# Swapping residues in a minibinder for a sulfocyanin-like protein

The target is a sulfocyanin-like C-terminal domain-containing protein from Alphaproteobacteria.

Target sequence: MTGGEMPTDFKYGTPNLDLAKAPMGMKLSPDTAAAGPVTFNVTNVSKTTVHEMIVMYRADASAPLPYLNDENRVDEDKAGDKGEVSELDAGKSGSLTVDLAPGKYVLICNVPGHYAAGMWTTFTVTK

Starting binder sequence: MKLLKRYAMIVGGYQIRIDVYKHRDLPEYVVALRRRDSNGEFAPIEVRVVFTLAEAYEVVDEFLELINQ

The two are predicted to dock like this:
């Protein structure tokens, strides 16, 4: 049962991925904010890898993100992003301010393969 | 992404694929272990991102060991 159990609030990434051992990861602190304008300050701390950060709303935490299997990426048009920090080269930073309603969100990198390899994290907006 | 290699097999009654892709613009490879679902789609059950072709084929060997028990 260990390793194959993901948080049930959101269904994302590879179903059996053990996030503690995932080759890629996104860390967020704090992982909550009050509703309204939220600013994300993003730094790509990898040594060689390009990353991005896309904010997506999750109305149903159990629903999978729409995924393009042959492209190895989330279908952004169907998932409906709320904003993004575009591709950051290794060591670079960017920021995004977006107006967010209360709810559950997921932050992902949608460079092909990265989301499935663990490059995502959850975020909660409270009233 | 460009598909470089596809392995297809049946293991334990499941249709399995292992796909190796090369990123068009980045020096990255994606290796996806996939299983056919009830809709006929080969959904990923394990995915790795690596940075050399040799590493990609090492992942293929790991996936083959995983599914062949």

However plausible they look, all structures and binding effects here are computed predictions, not measurements.

## The central strands and the loop beside target H114

Does E28K/E41M strengthen binding over the starting binder, our initial baseline? No, predicted binding gets far weaker. In the baseline, binder loop residue E28 hydrogen-bonds to target H114, while E41 on strand 4 only grazes target N69. The new design has no reliably modelled pose. Lysine reverses the charge at position 28 and cannot accept a hydrogen bond, which is a plausible cause, though the two swaps cannot be separated.

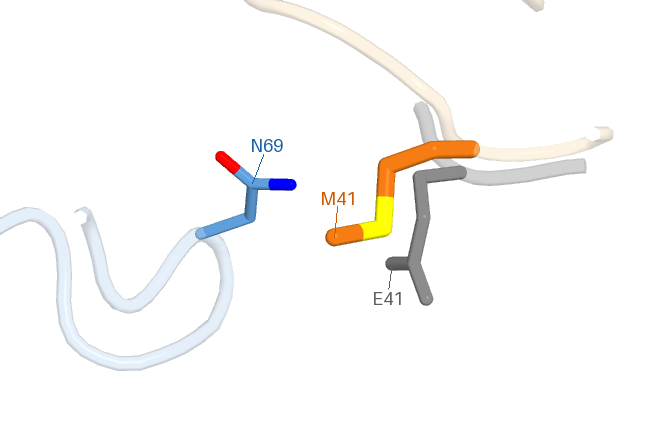
E41M near target N69, overlaid on the baseline pose, with the old side chain gray, the new one orange and target residues blue. Each close-up shows one of several predicted models, with close polar atoms joined by dashes; the discussion ignores those that don't recur across predictions.

Is it true that R34I/A43G would impair recognition of the target? True, recognition is predicted to suffer. Binder R34, on strand 3, hydrogen-bonds to target N72 and the backbone of N69, whereas the shorter, nonpolar isoleucine keeps no lasting contact. Binder position 43, on strand 4, only brushes target N69 either way. The pose shifts, and a new hydrogen bond from the backbone of binder F42 to target N69 apparently fails to compensate.

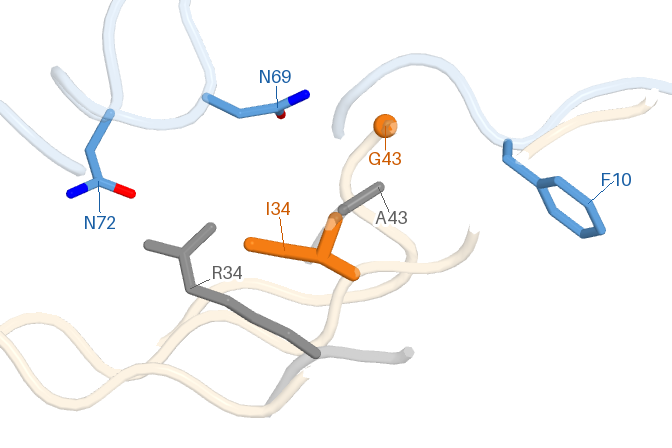
R34I/A43G with target F10, N69 and N72.

Does L26F/V30E leave affinity intact? No, predicted affinity drops sharply. Binder loop residue L26 rests against target V50, and V30 on strand 3 lies against target G113. After the swaps, the binder cannot be placed with confidence. Glycine lets a neighbor come very close, so a charged glutamate there may be costly to bury, although the bulkier phenylalanine could also be responsible.

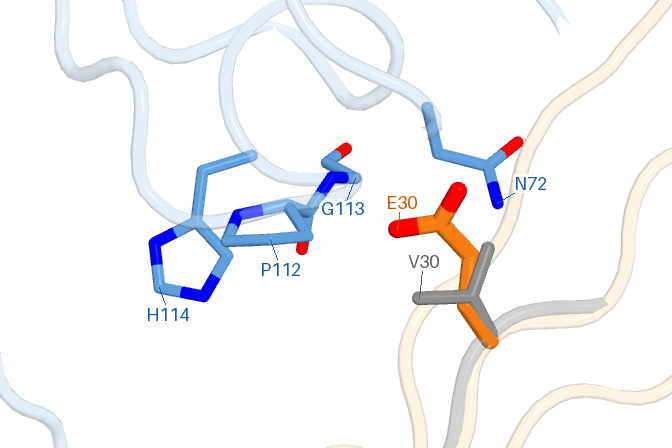
V30E, overlaid on the baseline pose, with target N72, P112, G113 and H114.

Is the E28N/I45V design a weaker or stronger partner for the target? Much weaker, the prediction suggests, and no dependable pose emerges. Asparagine replaces the binder glutamate that bonds to target H114 with something shorter and uncharged. Binder I45, on strand 4, hardly reaches target T14 to begin with, so suspicion falls mainly on position 28, without proof.

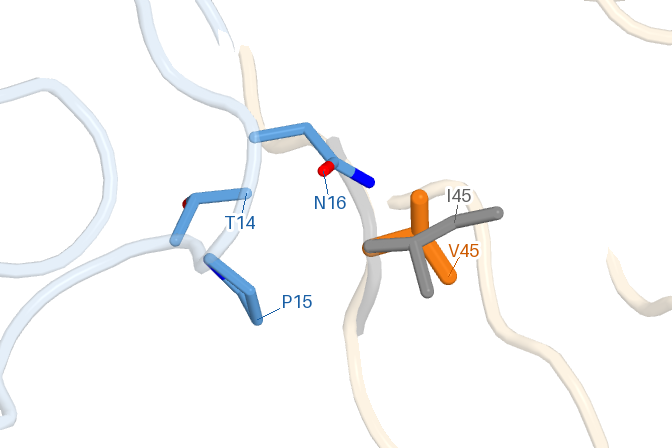
I45V, overlaid on the baseline pose, with target T14, P15 and N16.

Where does V47Q stand relative to the baseline? Far behind in predicted binding. Binder V47, on strand 4, nestles against target G113 and A116, and this swap alone leaves the complex without a convincing pose. Those small target residues probably favor a compact, nonpolar neighbor. Glutamine is longer and brings an amide that needs hydrogen-bond partners.

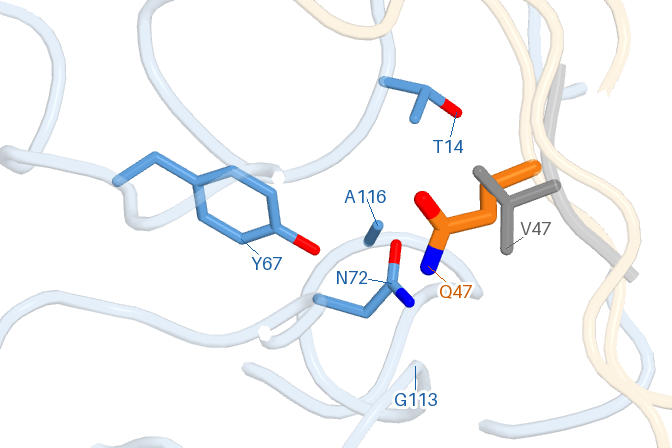
V47Q with target T14, Y67, N72, G113 and A116.

Does E28Q/R34M strengthen binding? No, computed binding is far weaker, and the binder's placement becomes uncertain. The swaps replace the side chains that hydrogen-bond to target H114, N69 and N72. Glutamine keeps glutamate's length and methionine keeps much of arginine's, which suggests that reach alone is not enough at one or both positions.

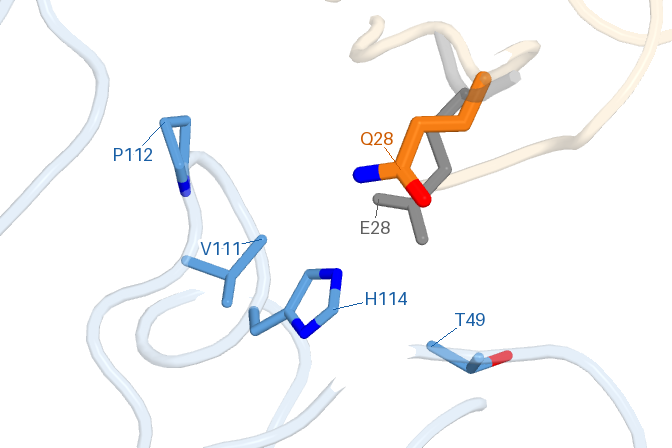
E28Q, overlaid on the baseline pose, with target T49, V111, P112 and H114.

## The flanking strands and the binder's N-terminus

Is it true that F42Y would impair recognition? Not true; predicted recognition stays steady. On binder strand 4, either aromatic ring only skims target N69, so the added hydroxyl seems to have little to do. A hydrogen bond appears between the backbone of binder I45 and target N16, but it brings no evident gain and the swap is not kept.

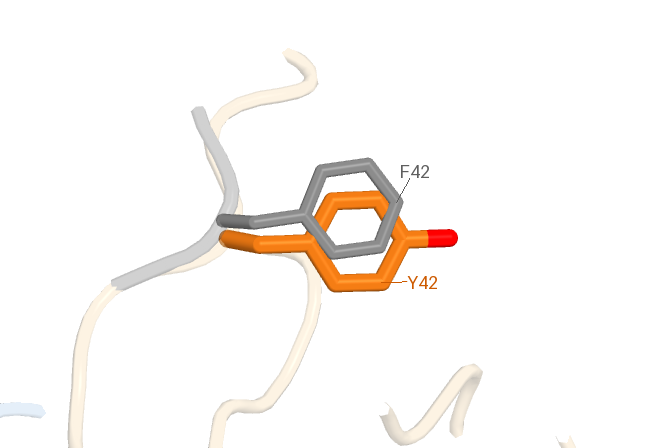
F42Y, with no target residue near enough to be drawn.

Does Y21G leave affinity intact? Yes, modelled affinity is about the same. Binder Y21, on strand 2, leans on target N72, and glycine gives up that contact. Binder V30 now meets N72, which may offset the loss. Even a large contacting side chain can appear dispensable, though the baseline retains its tyrosine.

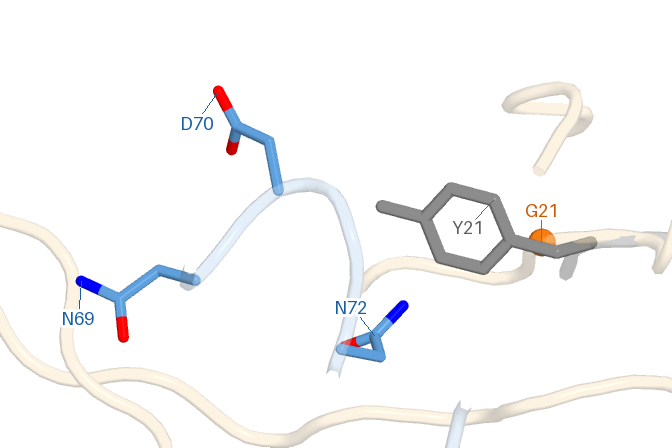
Y21G with target N69, D70 and N72.

Is the E46R design a weaker or stronger partner? Stronger, by prediction, and it becomes the baseline. Binder E46, on strand 4, has only glancing contact with target T14 and L17, and arginine makes no persistent contact at all. The contacts do not explain the gain, although the charge reversal might act over a longer range.

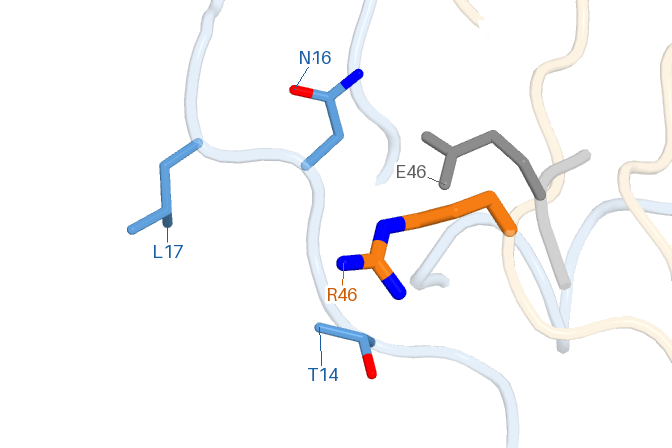
E46R with target T14, N16 and L17.

Where does M1Q/R35M stand against this baseline? Ahead in predicted binding, so both swaps are carried forward with E46R. At the binder's N-terminus, methionine's contact with target P112 gives way to a glutamine that lies against target N72 and hydrogen-bonds to it. On strand 3, R35 has no stable contact, whereas M35 settles against target M6, P7 and T8. Binder V30 also gains contact with target N72. An amide suits asparagine and a nonpolar chain suits methionine and proline, so either swap could be helping.

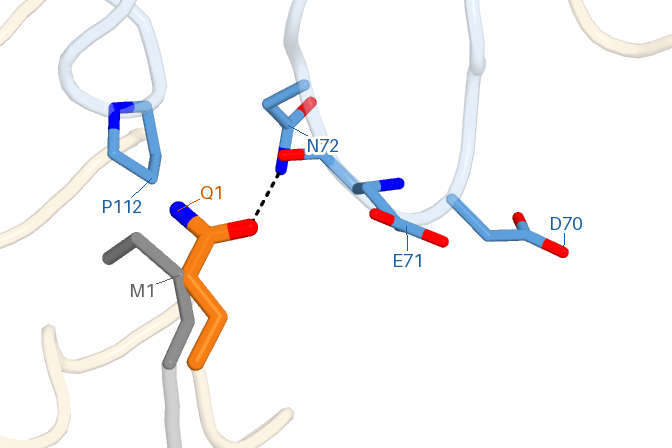
M1Q with target D70, E71, N72 and P112.

## Around target N72, G113 and H114

Does E28H/V47L strengthen binding? No, predicted binding gets much weaker. Binder H28 loses glutamate's hydrogen bond and merely brushes target V111, P112 and H114. Binder L47 still meets target G113 and A116 and adds N72, but the pose shifts. Binder I45 gains target P7, while binder Y14 and I16 leave target M6 and binder V30 leaves target G113. The missing acid, the larger leucine or both may be unseating the binder.

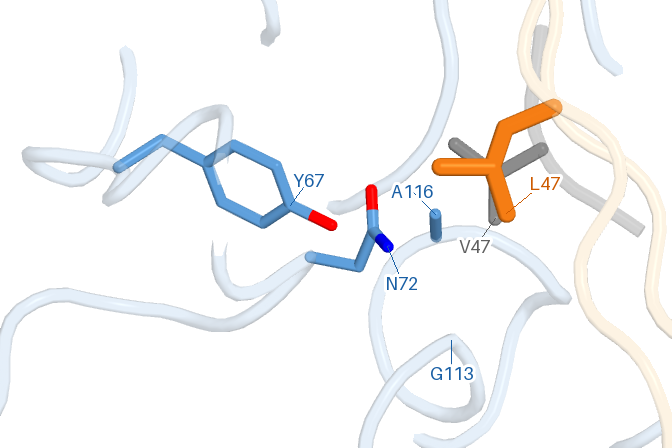
V47L with target Y67, N72, G113 and A116.

Is it true that R34W would impair recognition? True, modelled recognition is impaired. Tryptophan lies against target N69 but makes neither of arginine's hydrogen bonds, to the N69 backbone or to N72. The backbone of binder F42 gains a bond to N69, while binder V30 and M35 lose target N72 and T8, respectively. This lone swap suggests that bulk cannot replace arginine's flexible reach and hydrogen-bond donors, in keeping with the isoleucine and methionine designs.

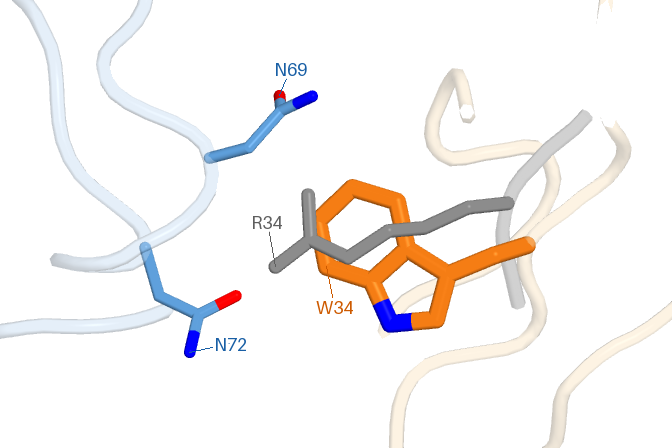
R34W with target N69 and N72.

Does Q1M/I45L leave affinity intact? No, computed affinity drops. Binder position 1 trades its hydrogen bond with target N72 for contact with P112. Binder position 45 goes from grazing target M6, P7 and F10 to resting on P7. Elsewhere, binder I16, V30 and M35 lose touch with target M6, N72 and T8, respectively. These losses may add up, but neither swap can be blamed alone.

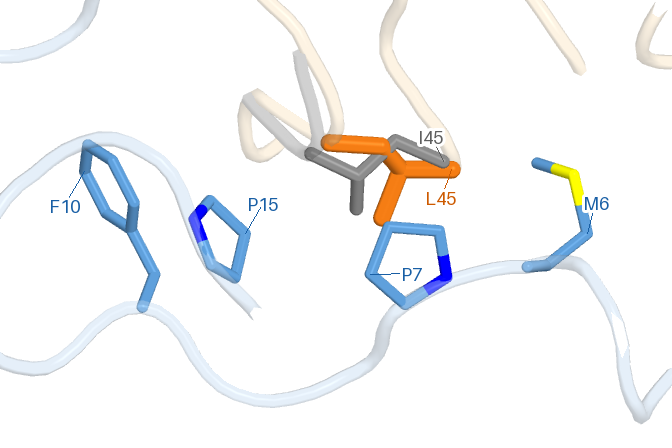
I45L with target M6, P7, F10 and P15.

Is the E28D design a weaker or stronger partner? Stronger, the prediction indicates, and D28 joins the baseline. Aspartate keeps the hydrogen bond to target H114 and adds one to T49. Binder F51 also comes to rest on target T48, although binder V30 and M35 lose target N72 and T8, respectively. The shorter acid appears to fit this site better. Designs carrying lysine, asparagine, glutamine or histidine here all fare far worse, each with a second swap, which suggests that the negative charge matters too.

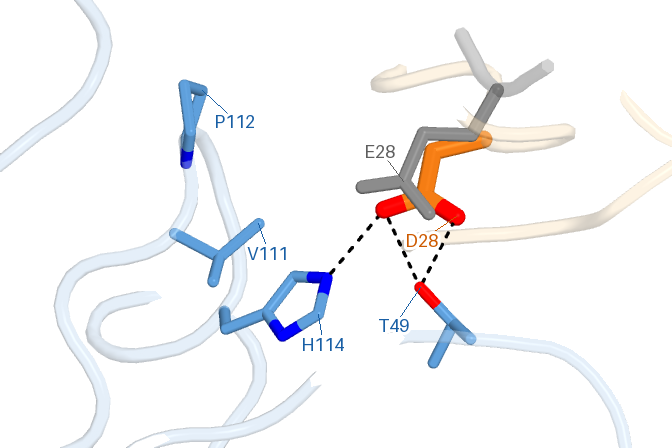
E28D with target T49, V111, P112 and H114.

## The chain ends and the patch around target M6

Where does I45L alone stand relative to the baseline? Level with it in predicted binding, so isoleucine stays. In this baseline, binder I45 sits against target P7, whereas leucine only skims M6, P7 and F10. The position seems to tolerate either branching pattern in a nonpolar side chain of this size.

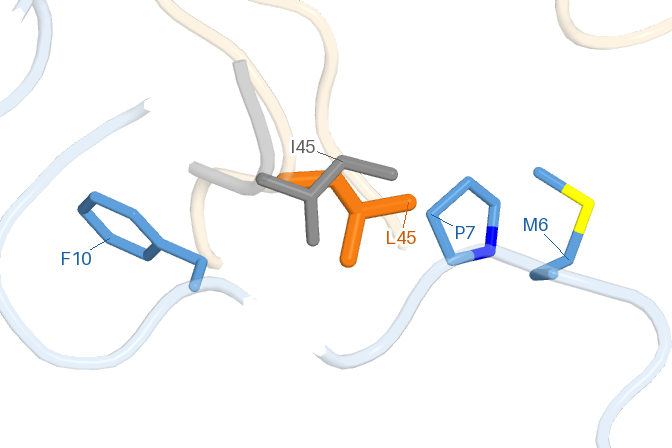
I45L with target M6, P7 and F10.

Does Q1M alone strengthen binding? No, predicted binding stays about the same, and glutamine remains. Binder Q1 now hydrogen-bonds to target N72 and the backbones of D70 and E71, and methionine exchanges these bonds for contact with target P112. The two arrangements seem comparably useful. Both halves of Q1M/I45L are therefore neutral separately, though on a baseline that now includes D28.

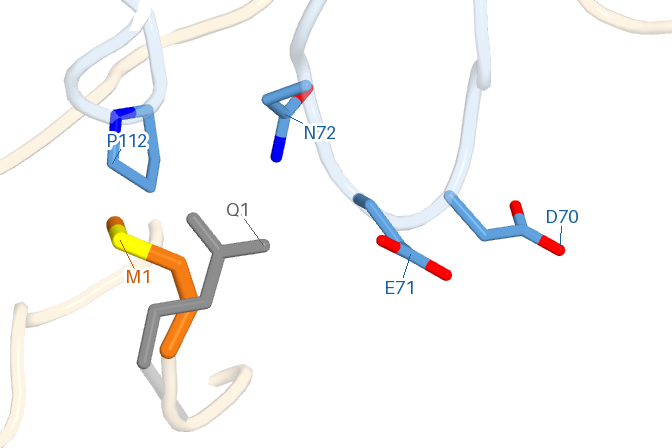
Q1M with target D70, E71, N72 and P112.

Is it true that Q69E would impair recognition? Not true; recognition is expected to hold steady, and the baseline is unchanged. The binder's C-terminal Q69 forms a backbone-to-backbone hydrogen bond with target G3, whereas glutamate only brushes target M1 and T2. Chain ends are often mobile, which may be why that bond counts for little.

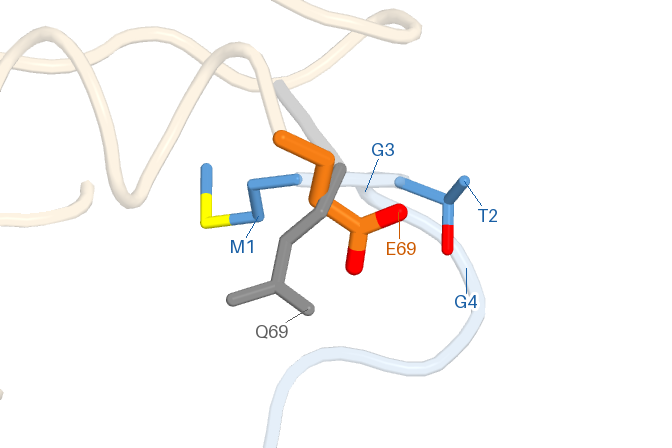
Q69E with target M1, T2, G3 and G4.

Does I67L leave affinity intact? Yes, predicted affinity is intact, though the swap is not adopted. I67, on the binder's helix, presses against target M6, which leucine scarcely reaches. Meanwhile the backbone of binder V47 gains a hydrogen bond to target T14. The changes may cancel, or both may be minor.

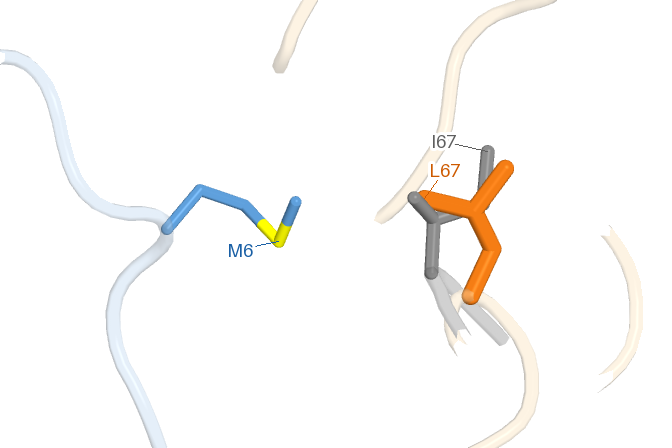
I67L with target M6.

Is the M35F design a weaker or stronger partner? Neither, as modelled, so methionine stays. Binder M35 touches target M6, while phenylalanine holds no consistent contact, so that packing appears dispensable. Since Q1M is also neutral, the earlier gain from M1Q/R35M might owe something to removing arginine, but no design tests that alone.

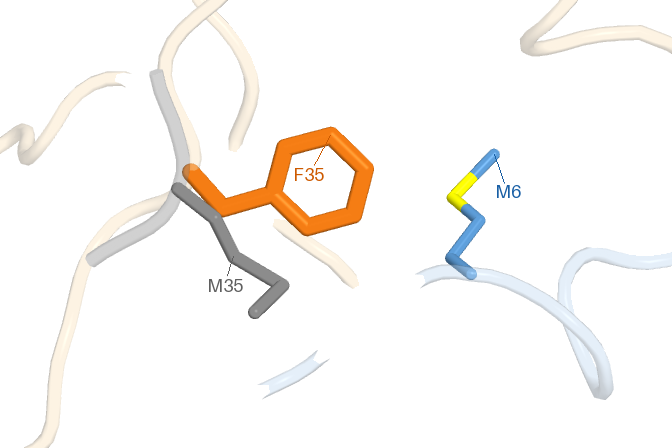
M35F with target M6.

## The whole interface

The best design carries M1Q/E28D/R35M/E46R. It is predicted to bind far better than the starting binder, and its interface is modelled with confidence.

Final binder sequence: QKLLKRYAMIVGGYQIRIDVYKHRDLPDYVVALRMRDSNGEFAPIRVRVVFTLAEAYEVVDEFLELINQ

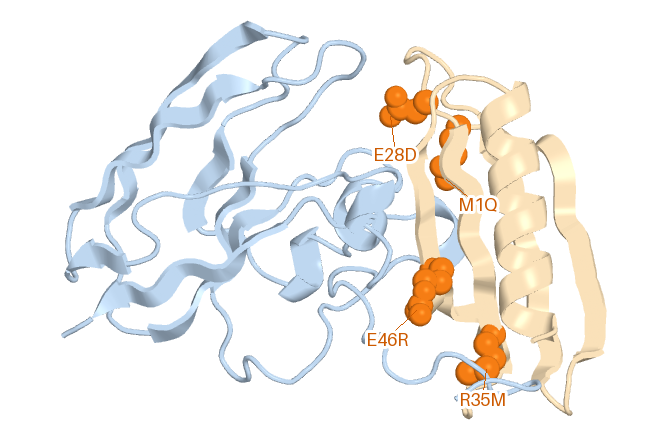
The final complex, with the target pale blue, the binder pale orange and side chains that differ from the start as orange spheres.

What does this target want from a binder? The predictions favor an acid at binder position 28, preferably aspartate, bonding to target T49 and H114. They favor arginine at 34, bonding to target N72 and the N69 backbone, and compact, nonpolar valine at 47, against target G113, A116 and A117. Binder V30 and V49 also cover target G113, and binder L26 meets target V50, though none of these is tested alone.

Arginine at binder position 46 is favored over glutamate for reasons the contacts leave open, and Q1 and M35 are favored as a pair over the starting residues. Binder positions 1, 21, 35, 42, 45, 67 and 69 each tolerate a swap with little predicted effect.

The predictions argue against glutamine at 47 and against replacing R34 with a hydrophobic side chain. On the evidence of paired swaps, they also argue against giving up the acid at 28 and against combining more bulk at 26 with a charge at 30.